Biochemist: Which surface does this nanobody cover on its target, a beta-ketoacyl synthase-like N-terminal domain-containing protein?

The target sequence is MNPLHTLATANWPPGEPPPPLPGFSASDFNPLVAAVADLCLTDHYGEPRPDSPGEPRRTALLLASAGGDRATALAIDTGATRHRMPPLLFFQSNPNAVLGHIAARWGLTGPVVAISPADAAAPGEVPPDAMELATLLLADGDADQVLVISAEQPEQPDQPDQPAEQPDNAGHATAVLVTA

The starting nanobody is EVQLLESGGGLVQPGGSLRLSCAASGRIPSSAAMGWFRQAPGKGREFVATIDWSDGSTYYGDSVKGRFTISRDNSKNTAYLQMNSLRAEDTAVYYCAAAIERPLSGRGPVFIMYWGQGTQVTVSS

Folding the sequences together gives this model.
Amino acid sequence: MNPLHTLATANWPPGEPPPPLPGFSASDFNPLVAAVADLCLTDHYGEPRPDSPGEPRRTALLLASAGGDRATALAIDTGATRHRMPPLLFFQSNPNAVLGHIAARWGLTGPVVAISPADAAAPGEVPPDAMELATLLLADGDADQVLVISAEQPEQPDQPDQPAEQPDNAGHATAVLVTA
Amino acid sequence: EVQLLESGGGLVQPGGSLRLSCAASGRIPSSAAMGWFRQAPGKGREFVATIDWSDGSTYYGDSVKGRFTISRDNSKNTAYLQMNSLRAEDTAVYYCAAAIERPLSGRGPVFIMYWGQGTQVTVSS
Repeated sequence: MNPLHTLATANWPPGEPPPPLPGFSASDFNPLVAAVADLCLTDHYGEPRPDSPGEPRRTALLLASAGGDRATALAIDTGATRHRMPPLLFFQSNPNAVLGHIAARWGLTGPVVAISPADAAAPGEVPPDAMELATLLLADGDADQVLVISAEQPEQPDQPDQPAEQPDNAGHATAVLVTA
Repeated sequence: EVQLLESGGGLVQPGGSLRLSCAASGRIPSSAAMGWFRQAPGKGREFVATIDWSDGSTYYGDSVKGRFTISRDNSKNTAYLQMNSLRAEDTAVYYCAAAIERPLSGRGPVFIMYWGQGTQVTVSS
């Protein structure tokens, strides 16, 4: 197996809340994903797509999260109708919307994938199974690069008797831009 | 490799109609969904409509329900969005998308989202 070459890496500072992202106000998860993607892509590309088109950016987006967006999932459980439409639900899922936002902002034309890895990555790392999937996407020729994003919100026990403890841990996110 | 080719955008007066098309290259498996998102300047990407490729079930965003109709022609690998009673706030770039299940060796199937390039819809007097 050929190793991947790292073009850029970014970590969102632990405990720092991400900037708000219009259209993604249910939790900080999607803003966190977008923020770390912006850091990594800025390090490699400099600016979002300029006024004049340059060469196409054939970069895939791969989000790996074991816990996912707990606040949005909880909001769906408490307020949504229970229509089961598995492909329709996936189509509408938050990872696709925020990854589509990142793709449009940076002019990325590769496919978009979101996975639940076997284990959550430690801060500063991306899961090995996300890196394996990135290798497969590159070998398939679907993209020239893959931005791998690992993001997790802090796990909080559901204990109705206990007051919310502070400080709010905003979670952690890491992005790695790789090529073959 | 899946590519989505959008057409049908343009300039239209309030109250008018447009029909968007999105043709997919290659076969769309029955477990897929296709549909549209839209993005106005300075706003997030908003879900518009989606259709189940197997049974034709549909779902719409609240802001377009009753005015927009999504449909499909499986023999042409094409989804259509009929947009009626258009309003200025419908002005946006409309992005076709497809959620397609792909088997990956050693991992089993994952859903992958493929996006079209977007087509501009402008509703203006």

Structural biologist: A largely hydrophobic patch, running from the target's helical P87, L88, F90 and F91 to a strand carrying V112 and V113, with acidic D129, D140 and D142 at its edge. The binder covers it with its CDRs and framework, and its M113 makes a backbone hydrogen bond with target V112. Numbering is sequential along each chain. Every structure and binding outcome here is computed, with nothing measured.

Biochemist: What happens with V110->M, I112->L and M113->Y in the binder's CDR3?

Structural biologist: Predicted affinity rises, and this design becomes the running best. M110 packs against target V113 and L133, where valine only grazed I115. L112 keeps target P111 and V113 and adds L137. Y113 trades target N96 for F90 while holding the backbone bond. Fuller hydrophobic coverage may help, but the binder also shifts, and no single mutation can take the credit.

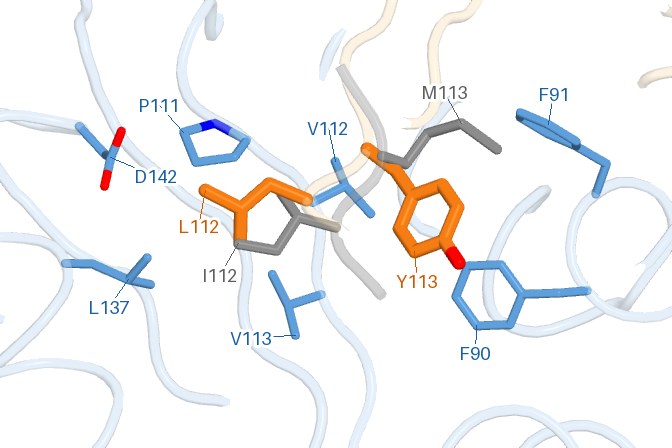
Binder M113->Y and I112->L near target F90, F91, V112 and L137, with old side chains gray, new ones orange and target residues blue. In every panel, a dashed line is a polar contact in that particular model; the text follows the consensus of the predictions, so the two can differ.

Biochemist: And adding I28->T and Y113->I?

Structural biologist: That gives a large predicted gain, so both are carried forward. Binder I113 retains target F90, F91 and V112 and recovers N96. The binder's framework also gains hydrogen bonds, from Q39 to target H101 and from G44 to the backbone of target P22. Position 28 in CDR1 has no steady contact either way, so I suspect the compact, branched I113 matters more, though it isn't isolated.

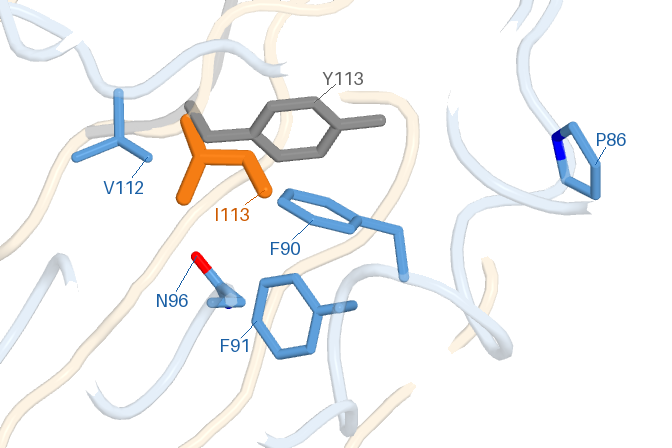
Binder Y113->I beside target F90, F91, N96 and V112.

Biochemist: What about F111->G, I113->L and Y114->F, all in CDR3?

Structural biologist: This is expected to be a much weaker binder. Previously F111 lay against target M85, I113 against F90 and F91, and Y114 against P111. Now the binder can't be placed reliably, so there are no new contacts to interpret. Glycine may loosen the loop, but the three effects can't be separated.

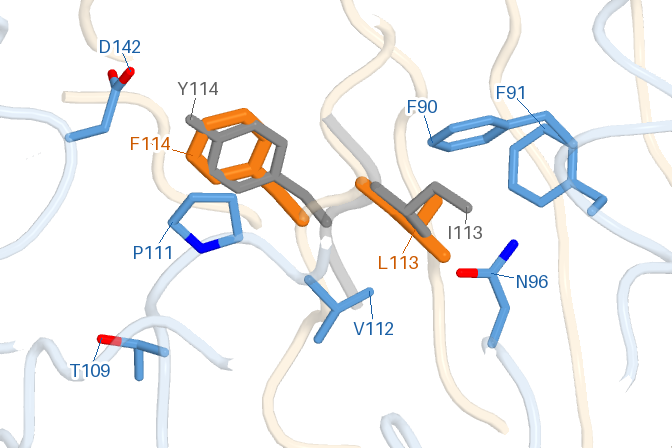
Binder I113->L and Y114->F with target F90, F91, P111 and V112.

Biochemist: How does G106->S alone compare with the running best?

Structural biologist: Predicted affinity is essentially unchanged, and glycine stays. This CDR3 position had no steady contact, and serine merely brushes target L136. Salt bridges appear from binder R27 to target D140 and binder R107 to target D129, without evident benefit.

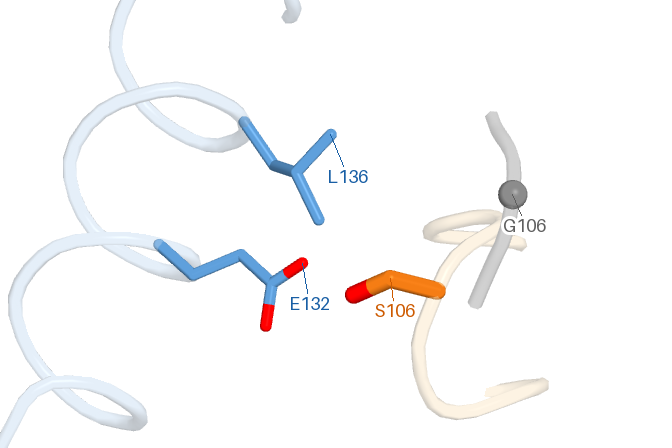
Binder G106->S near target E132 and L136.

Biochemist: What does Y59->Q do in CDR2?

Structural biologist: Predicted affinity falls sharply. Tyrosine only grazed target Q92, whereas glutamine hydrogen-bonds to it, and binder F37 loses target A97. Those contacts hardly explain so large a drop. Perhaps the aromatic ring supports the binding surface in a way that a flexible polar chain cannot.

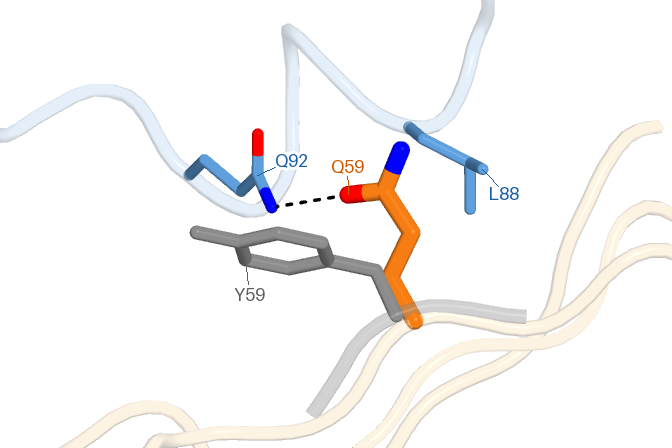
Binder Y59->Q beside target L88 and Q92.

Biochemist: And D52->K with P109->T?

Structural biologist: The prediction stays about level, so neither is kept. In CDR2, D52 had a salt bridge with target R84, and lysine instead packs against L88. Binder position 109 has no steady contact before or after. The bridge seems dispensable, or the new packing offsets its loss.

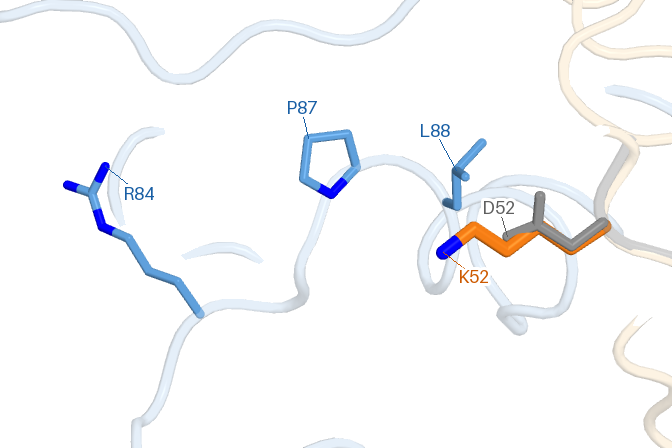
Binder D52->K near target R84, P87 and L88.

Biochemist: What comes of A99->L in CDR3?

Structural biologist: It is expected to be a stronger binder, and becomes the running best. Alanine scarcely reached target P87 and F91, while leucine packs against both. Binder A33 also picks up F91. The larger nonpolar side chain probably fills spare room beside those rings.

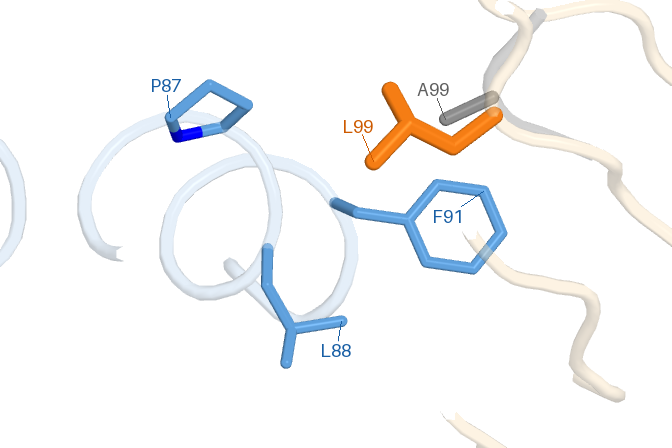
Binder A99->L with target P87, L88 and F91.

Biochemist: How about T50->N, Y59->R and L112->M on that background?

Structural biologist: Predicted affinity is lower. In CDR2, N50 gives up target Q92 but keeps F91 and hydrogen-bonds to the L88 backbone. R59 also leaves Q92, lying against L88 and L89. Binder M112 touches the same residues as leucine did. Losing the packing around Q92 could be the cost, though the mutations are confounded.

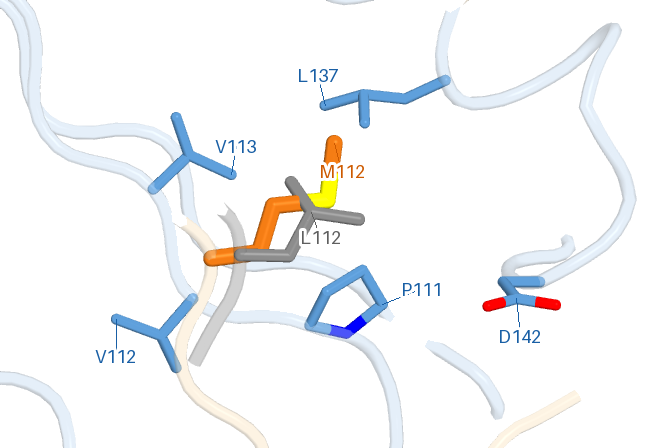
Binder L112->M near target P111, V113 and L137.

Biochemist: What if A33->M and G35->I in CDR1 accompany I113->S?

Structural biologist: The predicted loss is large. All three original residues touched target F91, G35 only faintly, and the new design has no dependable pose. Two bulkier residues might crowd F91, while serine removes hydrophobic surface, but that is conjecture.

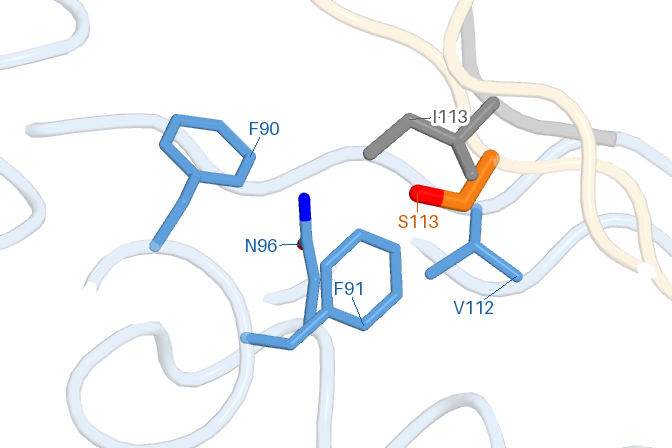
Binder I113->S with target F90, F91, N96 and V112.

Biochemist: And S105->R with I113->D?

Structural biologist: Predicted affinity drops steeply, and the binder shifts. D113 keeps the backbone bond and hydrogen-bonds to target N96, but loses F90 and F91. Binder R105, like the serine, only skims target L136. A carboxylate is probably a poor replacement for a nonpolar group beside two phenylalanines.

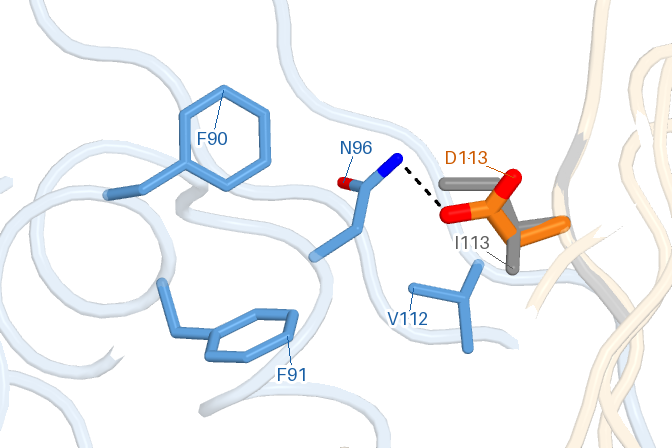
Binder I113->D near target F90, F91, N96 and V112.

Biochemist: What about Y59->M and R102->H?

Structural biologist: Together they make predicted affinity much lower. M59 keeps target L88 and Q92 and adds L89. In CDR3, H102 loses arginine's salt bridge with target D142 and hardly reaches the acidic edge, as might be expected of a shorter, mostly neutral residue. Either the missing charge or the missing tyrosine ring could be responsible.

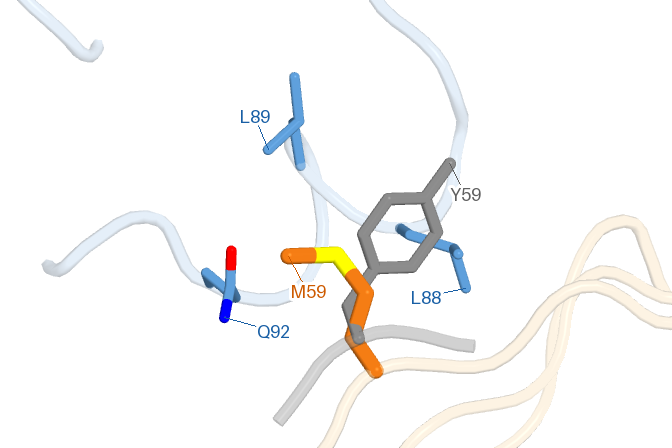
Binder Y59->M beside target L88, L89 and Q92.

Biochemist: How do A97->W and L112->V in CDR3 fare?

Structural biologist: They bring a large predicted loss. Binder A97 packed against target F91, yet tryptophan finds no steady contact, and the binder moves. Valine at 112 holds target V113 but loses P111 and L137. One side chain may be too big for its place and the other too short.

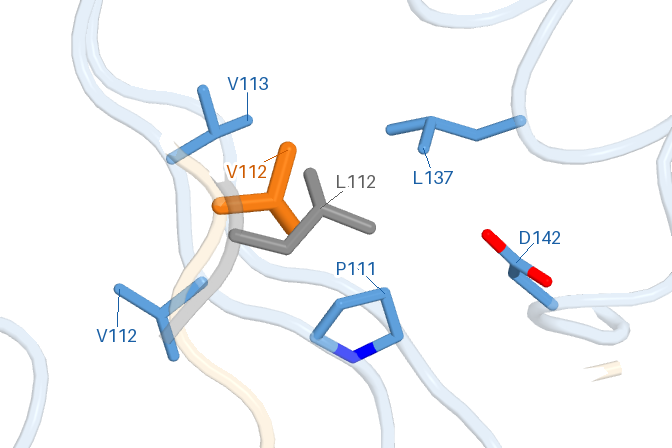
Binder L112->V with target P111, V113 and L137.

Biochemist: And F111->N by itself?

Structural biologist: Expect a far weaker binder, by the prediction. In the running best, F111 packs against target P87, while asparagine just brushes F90 and V113. The other contacts change little, so the ring itself seems important, perhaps both covering the proline and shaping CDR3.

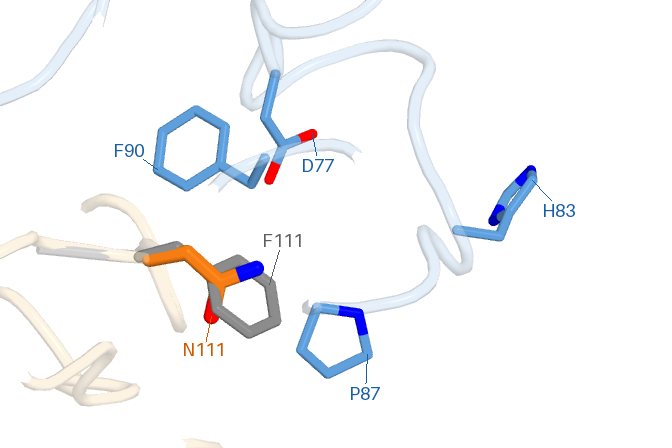
Binder F111->N near target H83, P87 and F90.

Biochemist: What happens with A98->T, L112->V and I113->L?

Structural biologist: Predicted affinity falls a long way. Binder position 98 loses its faint touch on target F91, the valine no longer reaches target L137, and L113 loses F90 and N96. The binder shifts, and its Q39 bond to target H101 disappears. Hydrophobic character alone apparently doesn't preserve the fit.

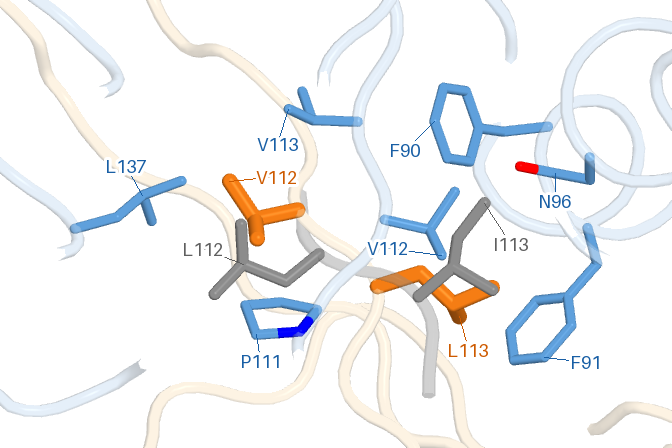
Binder I113->L and L112->V with target F90, F91, N96 and L137.

Biochemist: What about the isomer swap L99->I?

Structural biologist: That is a predicted loss. Isoleucine keeps target P87 and F91 and even adds L88, but binder A33 loses F91 and binder F37 moves from target Q92 to F91. Branching closer to the backbone may disturb the neighbouring packing.

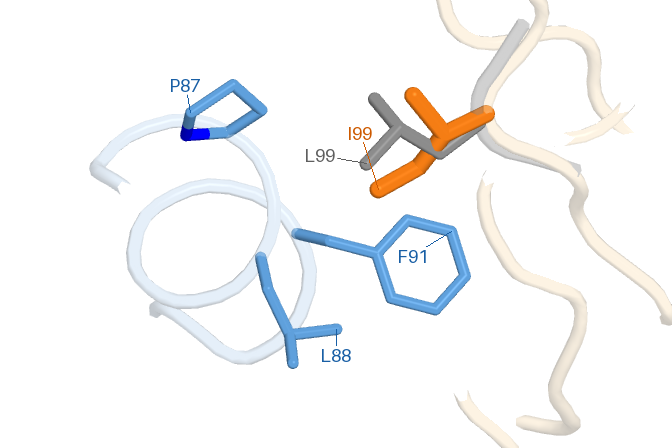
Binder L99->I beside target P87, L88 and F91.

Biochemist: And I113->L on its own?

Structural biologist: Predicted affinity is far lower. Leucine touches the same target residues, F90, F91, N96 and V112, and keeps the backbone bond, so its own contacts don't explain the result. Further off, binder G44 loses its bond to target P22, and binder F37 loses Q92 and A97. Isoleucine's shape may help seat the framework.

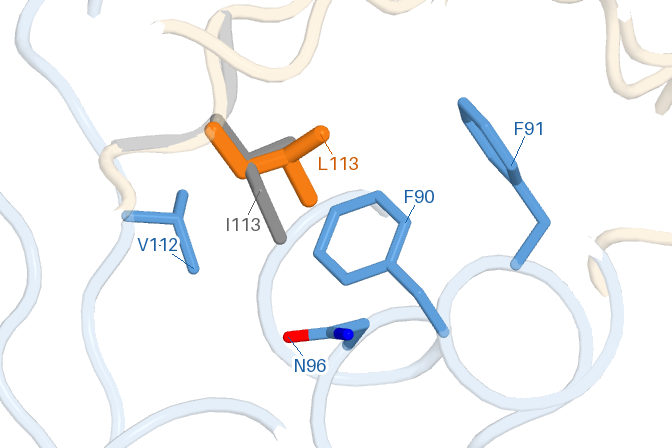
Binder I113->L with target F90, F91, N96 and V112.

Biochemist: How does the set A98->V, R102->Y and I113->S do?

Structural biologist: It is expected to be a much weaker binder. V98, like alanine, only grazes target F91. Y102 exchanges the D142 salt bridge for packing against target L137 and a hydrogen bond to D140. S113 hydrogen-bonds to target N96 but abandons both phenylalanines. The new polar bonds apparently can't repay what is lost.

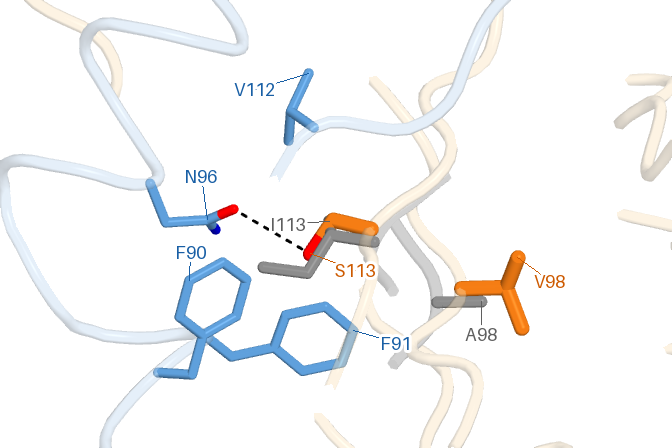
Binder I113->S and A98->V near target F90, F91, N96 and V112.

Biochemist: And A33->D with S105->A?

Structural biologist: Predicted affinity falls. Binder D33 forms a salt bridge with target R84 and touches P87, but loses F91. Binder A105 still just skims target L136. Trading nonpolar contact with F91 for a peripheral charge pair may be unfavorable, although the mutations aren't separated.

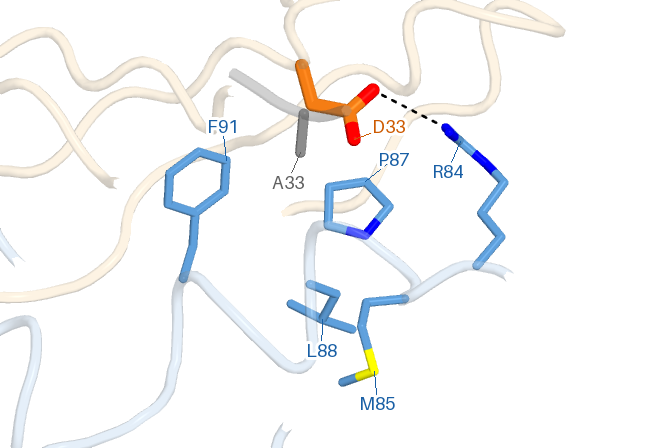
Binder A33->D beside target R84, P87 and F91.

Biochemist: Which design comes out best overall?

Structural biologist: The one combining I28->T, V110->M, I112->L, M113->I and A99->L. Its predicted affinity is far higher than the starting nanobody's, and its interface is modelled with confidence.

Its sequence is EVQLLESGGGLVQPGGSLRLSCAASGRTPSSAAMGWFRQAPGKGREFVATIDWSDGSTYYGDSVKGRFTISRDNSKNTAYLQMNSLRAEDTAVYYCAALIERPLSGRGPMFLIYWGQGTQVTVSS

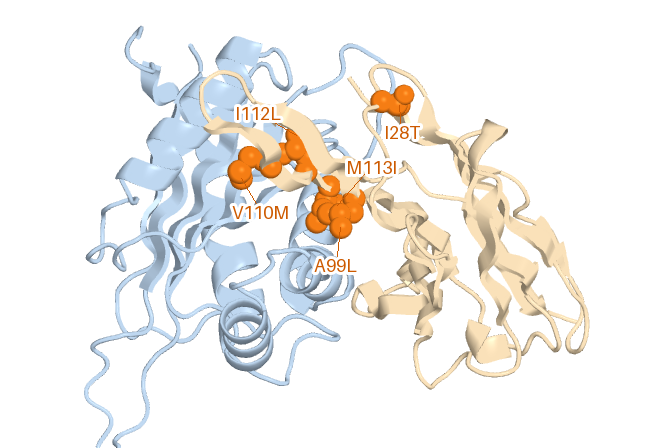
The whole final complex, with the target pale blue, the binder pale orange and side chains that differ from the start as orange spheres.

Biochemist: So what does this target want from a binder?

Structural biologist: The predictions favor closely fitted nonpolar side chains around target P87, F90 and F91 and along the neighbouring strand. Single mutations make the clearest case: isoleucine at binder 113, whose backbone pairs with target V112, leucine at 99, phenylalanine at 111 and tyrosine at 59. Combined mutations more tentatively support leucine at 112 reaching target L137, methionine at 110 against L133, small residues at 33 and 97 beside F91, and arginine at 102 facing D142.

They disfavor polar or charged residues at 113, shortening 112, crowding F91, and treating leucine and isoleucine as interchangeable. Extra hydrogen bonds and peripheral salt bridges offer no dependable predicted gain, especially when they replace hydrophobic packing.